# Point mutations in a nanobody designed against a TfoX N-terminal domain-containing protein

Target, a bacterial TfoX N-terminal domain-containing protein: MSSDPGFLEYVLDQLAMGPELEHKRLFGEYGLWLDGRIVALVCDDQLLVKPTDAGRELLGGAPPEVPPYPEARGWLLVEDLDDGEALRRLLRGTAAALPVAKGRKTRR

Starting nanobody (numbered sequentially, not by an antibody scheme): QVQLVESGGALVQPGGSLRLSCAASGFTSSIFRIRWYRQAPGKEREWVAGIRFSSSYISYEDSVKGRFTISRDDARNTVYLQMNSLKPEDTAVYYCAAKTREQLLYYNGPDYWGQGTQVTVSS

Predicted complex (target, then binder):
Amino acid sequence: MSSDPGFLEYVLDQLAMGPELEHKRLFGEYGLWLDGRIVALVCDDQLLVKPTDAGRELLGGAPPEVPPYPEARGWLLVEDLDDGEALRRLLRGTAAALPVAKGRKTRR
Amino acid sequence: QVQLVESGGALVQPGGSLRLSCAASGFTSSIFRIRWYRQAPGKEREWVAGIRFSSSYISYEDSVKGRFTISRDDARNTVYLQMNSLKPEDTAVYYCAAKTREQLLYYNGPDYWGQGTQVTVSS
């Protein structure tokens, strides 16, 4: 059983993105969405960002890659949660690197 | 050999204070977080407090908030739990548990556990 019930609240406070960042429960974890795209999962005291090359670069090239559920590929572990501006850049950069819904680009 | 060793448990009167220590040794992978748990006789083990090593995030279970303070000393690889305003309901064996960065690479990688230290709050 998870023993850290305030971690999601802490992450949301550090991000300070208000309604722009949506969160919903996903099978005992939380998903974070930006512009309709899942960008991160919050599970077991971990902020895990959907893997993209942009995210790896923003985190310094080689963050630990942590599977968020059984048989999943690793997602990017964010270890430093104290710099909200860096966290916002990471989530926005991740969203920008993900395909739009059904793979369409919104525009140039 | 990887070890977590708790110390500082004692018999103390209500309203008293204790400081528990959780000393880590033999870890080859850096520690990601340490949590304190406690288990009273006949009860399930419950989470008490947690501290991260890569950020300032600290959390407490509601019944200890304002009375207990978790901290760490990176030079000594030791985490502390300062317990003030102790009550008889705080009587328990207190355990620390550590998760390393290596264990994060596996889904539900298990924590390392200490042996526990007894805290008794009684007249």

All structures and binding changes were computed by a predictive model, not measured.

## R35K

Binder R35, in CDR1, formed salt bridges with the target loop residues D44 and D45. Replacing it with lysine left predicted binding essentially unchanged. K35 reached only D45, and binder R33 also lost its bridge to D44. Conserving the positive charge may have been enough to compensate. The starting design remained the parent, on which the next candidate was built.

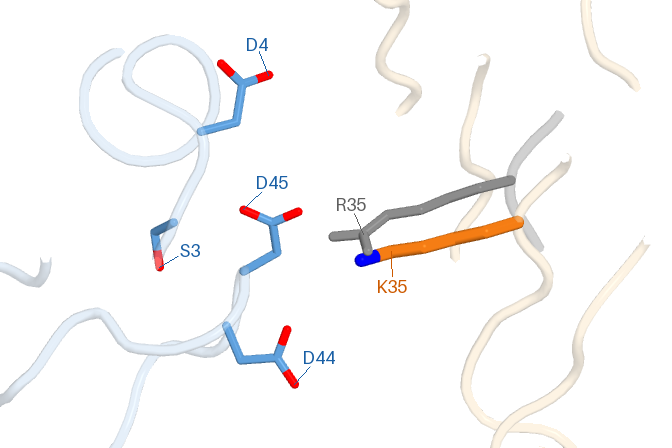
R35K with target S3, D4, D44 and D45, showing the old side chain in gray, the new one in orange and target residues in blue. Here and below, any dashes link polar atoms that lie close in one sampled model; the description keeps to bonds found in a majority of the models.

## Y107W

This mutation enlarged the aromatic ring of CDR3 residue Y107, which lay against target P68, Y69 and P70. It was computed to be neutral and was not retained. W107 kept those contacts and added P67, while binder R52 gained contact with target L81. Either ring appeared to cover this proline-rich loop adequately.

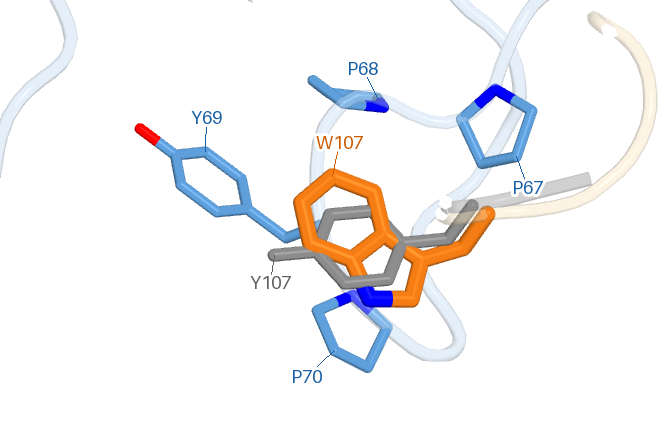
Y107W beside target P67, P68, Y69 and P70.

## S55W

S55, a CDR2 residue resting on target L81, was changed to tryptophan. Predicted binding was reduced, and the parent was kept. The candidate could not be placed reliably on the target, so its contacts were unknown; the large ring may have lacked room.

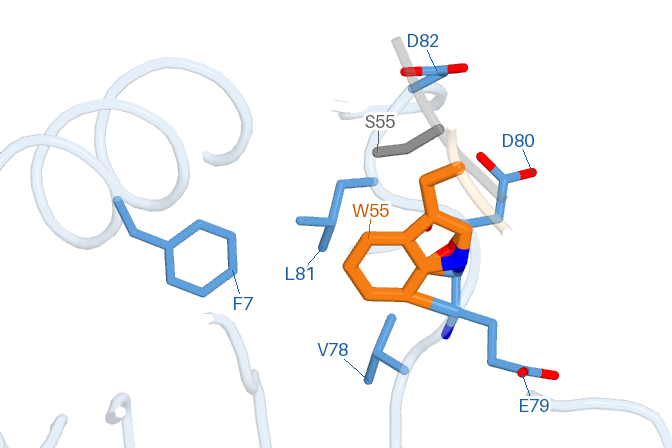
S55W with target F7 and the stretch from V78 to D82.

## F32Y

F32Y added a hydroxyl to a CDR1 ring that contacted target Q46, on a strand, and L77, in a loop. Predicted binding was about the same, so F32 stayed. Y32 kept L77 but exchanged Q46 for E79. Binder framework residues R45 and W47 gained contacts with target M1 and S2, respectively, and binder S55 hydrogen-bonded to target D82, without evident net benefit.

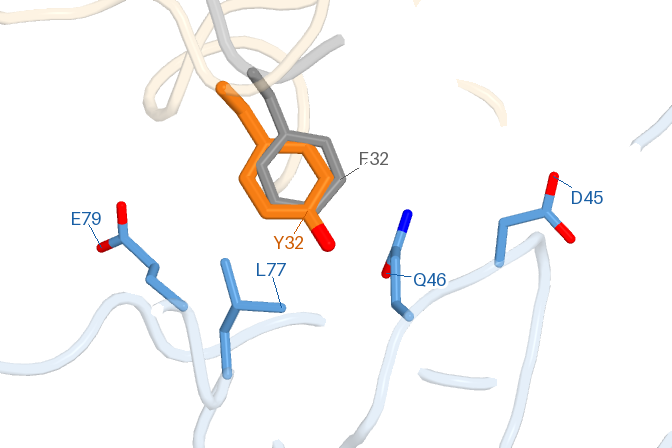
F32Y among target D45, Q46, L77 and E79.

## L105R

In CDR3, L105 only grazed target E65 and P67. Its replacement by arginine was computed to be favorable, and this candidate became the parent. R105 made the same marginal contacts, which therefore did not explain the gain. One possibility is that a positive side chain suited the edge of this acidic surface better than a hydrophobic one.

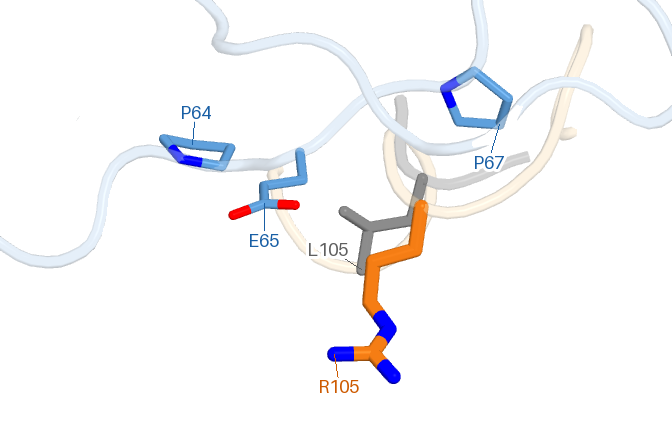
L105R near target P64, E65 and P67.

## S54A

CDR2 residue S54 lay against target E79 and hydrogen-bonded to its backbone. With alanine there, predicted binding was effectively unchanged, and the mutation was not carried forward. A54 still touched E79 but lacked the hydrogen bond, and binder R52 lost contact with target F7. The serine hydroxyl thus seemed dispensable.

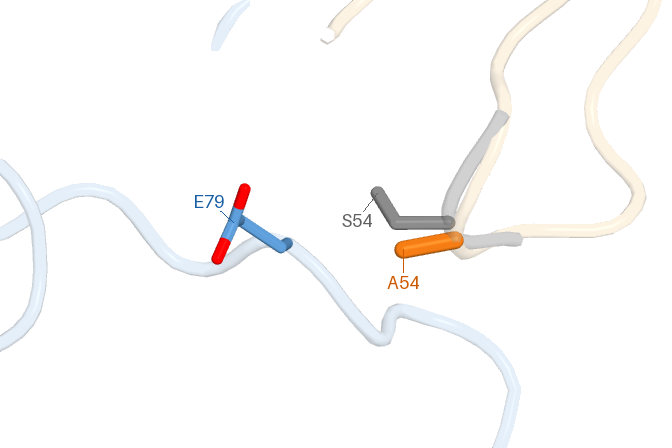
S54A next to target E79.

## S56V

Valine replaced S56, a CDR2 residue that hydrogen-bonded to target D82 through both backbone and side chain. The exchange was computed to be neutral, leaving the parent in place. V56 preserved the backbone bond and rested against D82, while binder R101 lost contact with target P64. A new bond from binder S55 to D82 may have made up for the missing hydroxyl.

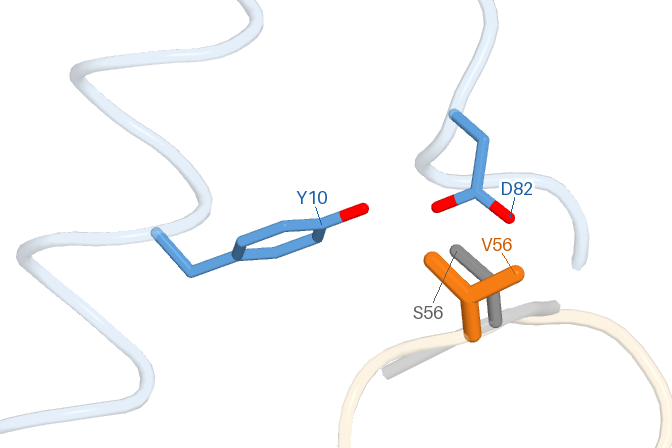
S56V with target Y10 and D82.

## L104V

This candidate shortened L104 of CDR3, which in the parent made only glancing contact with target Q46, E65, V66, P67 and L77. No appreciable change in predicted binding followed, and leucine was kept. V104 settled against target P64, V66 and L77, with contacts both gained and lost elsewhere. This largely nonpolar patch apparently accepted either aliphatic side chain.

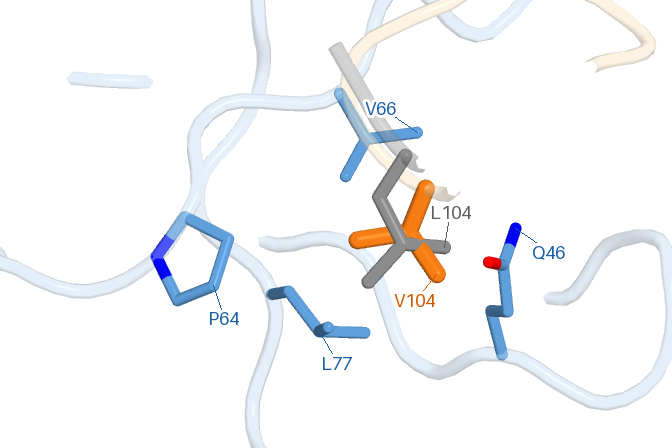
L104V among target Q46, P64, V66 and L77.

## Y57I

Y57, in CDR2, lay against the target helix at F7 and Y10 and hydrogen-bonded to D4 and the F7 backbone. Mutation to isoleucine sharply reduced predicted binding and was rejected. No reliable binding orientation emerged. Isoleucine is hydrophobic but has neither a flat ring nor a hydroxyl, so it probably could not reproduce the tyrosine's fit.

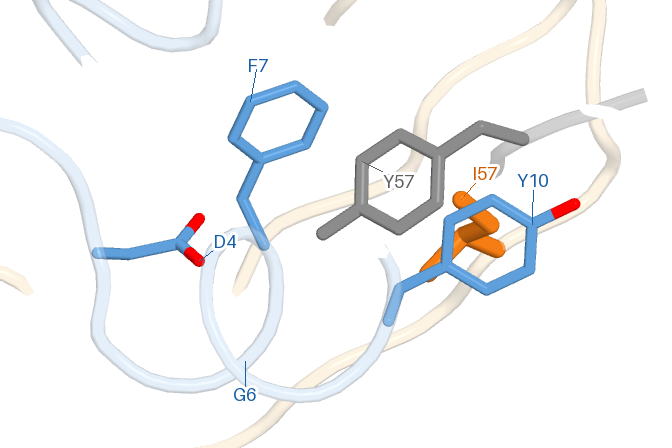
Y57I with target D4, G6, F7 and Y10.

## R101V

CDR3 residue R101, which touched target P64 and formed a salt bridge with E79, was changed to valine. Predicted binding was greatly improved, and the new parent carried both L105R and R101V. V101 kept the P64 contact without the salt bridge. Binder F32 and L104 gained contacts with target D45 and V66, respectively, while binder R52 left target F7 and replaced S54 in bonding to the E79 backbone. A compact nonpolar residue may have let the surrounding loops seat better, outweighing the lost ion pair.

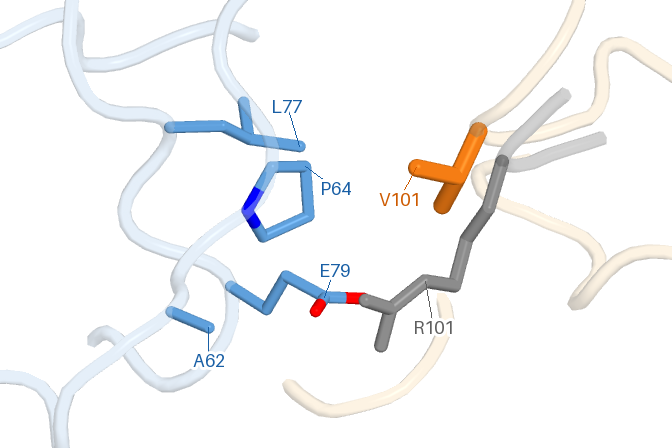
R101V with target A62, P64, L77 and E79.

## Y57I

Y57I was next made in the new parent, where the CDR2 tyrosine contacted target G6, F7 and Y10 and still bonded to D4 and the F7 backbone. The mutation was again computed to be strongly unfavorable and was discarded. The complex could not be modelled with confidence, suggesting that the gain in CDR3 had not relieved the dependence on Y57.

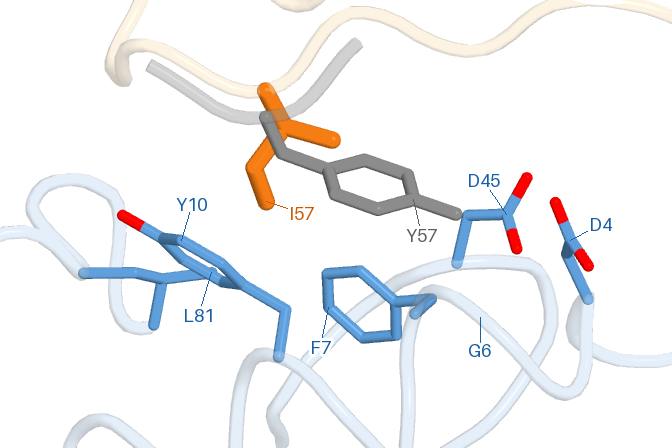
Y57I with target D4, G6, F7, Y10, D45 and L81.

## Y107M

Methionine replaced Y107, whose ring in CDR3 now spanned target P67 through P70. Predicted binding was reduced, so tyrosine was retained. M107 touched P67, Y69 and P70 but not P68, and binder L104 lost contact with target L77. Given that tryptophan was tolerated, the loop likely favored a broad aromatic face, a common partner for proline rings.

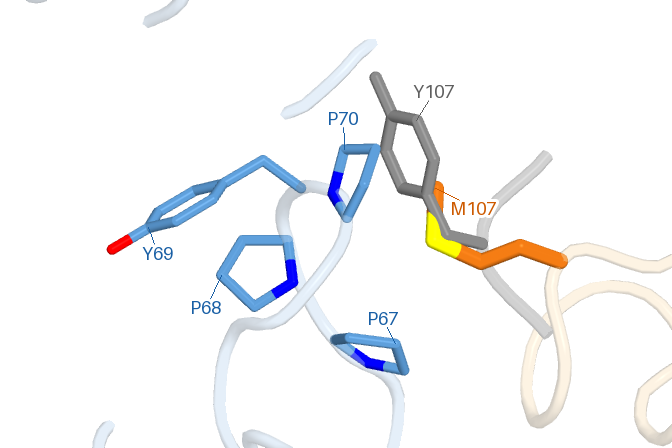
Y107M beside target P67, P68, Y69 and P70.

## S55H

This candidate placed histidine at CDR2 position 55, where serine touched target L81. It was computed to be highly unfavorable and was not kept. H55 reached target Y10, L81 and D82, and binder R52 and S54 gained bonds to the target backbone. However, the bond from the binder S56 backbone to D82 disappeared, as did the contacts of binder Y57 with target G6 and binder L104 with target L77. The larger side chain seemed to gain contacts by disturbing its neighbors.

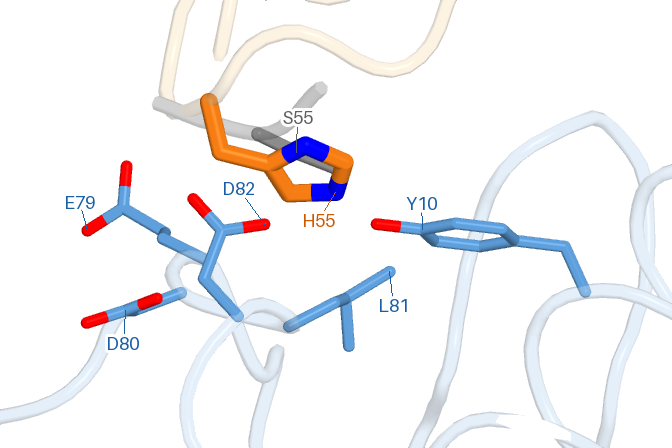
S55H with target Y10, E79, D80, L81 and D82.

## R33H

R33 of CDR1 formed a salt bridge with target D44. When histidine took its place, predicted binding was greatly reduced, and the parent stood. No trustworthy arrangement of the complex was obtained. Being shorter and mostly uncharged at neutral pH, histidine was probably a poor partner for this acidic loop.

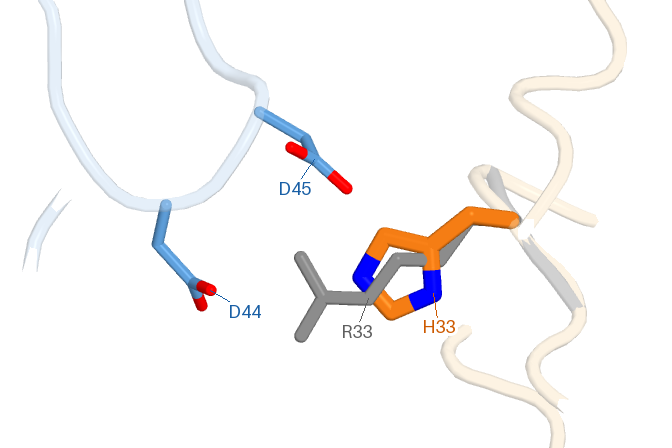
R33H overlaid on the parent's pose, with target D44 and D45.

## V101E

V101E introduced a negative charge where the CDR3 valine rested on target P64. The mutation was computed to be strongly unfavorable, and valine stayed. E101 sat close to target E79, which presumably repelled it, and binder F32, L104 and R105 lost contacts with target D45, L77 and P64, respectively. As valine had also outperformed arginine, the site appeared to prefer a small nonpolar residue to either charge.

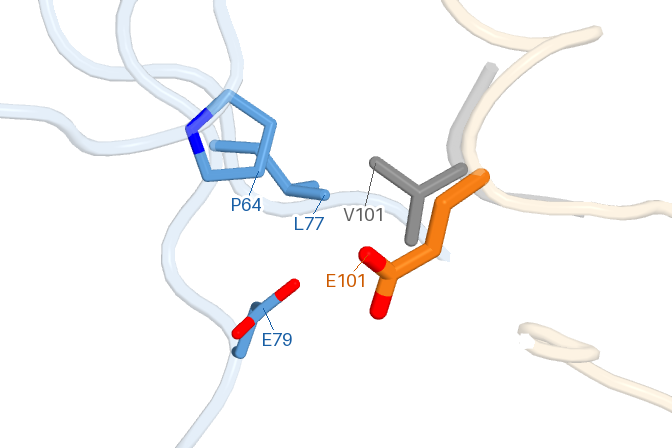
V101E near target P64, L77 and E79.

## Y57T

Threonine was substituted for CDR2 residue Y57, which covered target G6, F7 and Y10 and bonded to D4 and the F7 backbone. Predicted binding was markedly reduced, and the candidate was dropped. Its position on the target was too uncertain to assign contacts. A hydroxyl on a short side chain apparently could not stand in for tyrosine, pointing, as isoleucine had, to a need for the ring's reach and surface.

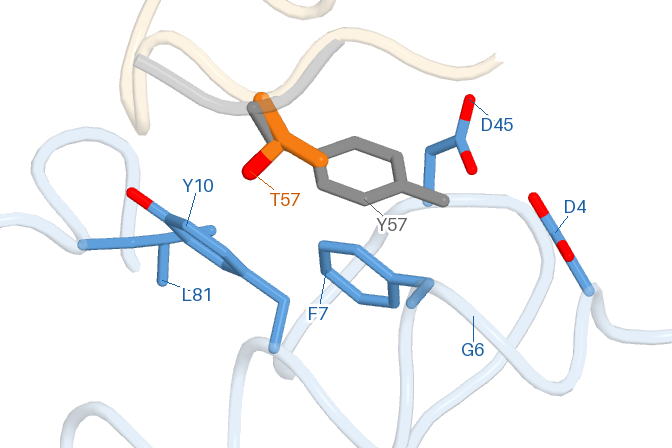
Y57T overlaid on the parent's pose, with target D4, G6, F7, Y10, D45 and L81.

## S55E

Glutamate replaced S55, the CDR2 serine lying against target L81. This change was computed to be very unfavorable and was not adopted. E55 contacted target D80, L81 and D82, but binder S56 lost its hydrogen bonds to D82 and binder Y57 lost target G6. Repulsion from the aspartates may have contributed, although the results with tryptophan and histidine suggested that limited space was the shared problem.

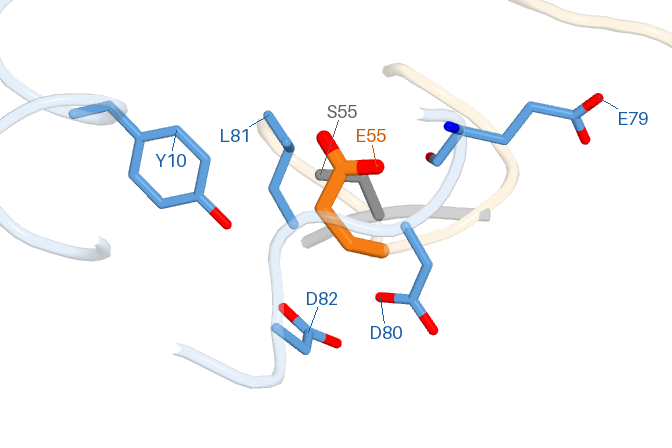
S55E with target Y10, E79, D80, L81 and D82.

## Final design and target preferences

The best design carried L105R and R101V. Its interface was modelled with confidence, and its predicted binding was greatly improved over the start.

Final sequence: QVQLVESGGALVQPGGSLRLSCAASGFTSSIFRIRWYRQAPGKEREWVAGIRFSSSYISYEDSVKGRFTISRDDARNTVYLQMNSLKPEDTAVYYCAAKTVEQLRYYNGPDYWGQGTQVTVSS

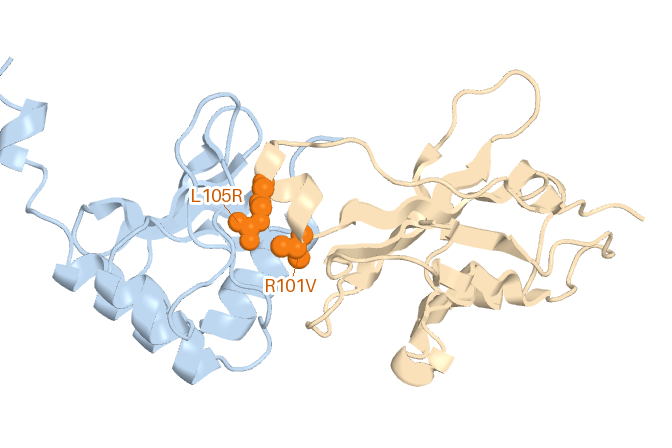
The final complex, with the target in pale blue, the binder in pale orange and the side chains changed by R101V and L105R as orange spheres.

The predictions favored positive charge in CDR1, with binder R33 and R35 facing target D44 and D45; lysine was tolerated at 35, as was tyrosine in place of F32. In CDR2, they favored tyrosine at 57 against the target helix and a small residue at 55, preserving the bond from the backbone of position 56 to target D82. Binder R52 bonded to the target backbone at D45 and E79 but was not varied, and the hydroxyls at 54 and 56 were individually dispensable.

In CDR3, the predictions favored a compact nonpolar residue at 101 against target P64, leucine or valine at 104, arginine over leucine at 105, and an aromatic ring at 107 on the proline-rich loop. They disfavored histidine at binder position 33, bulky or acidic residues at 55, charged residues at 101, and loss of the ring at 57 or 107.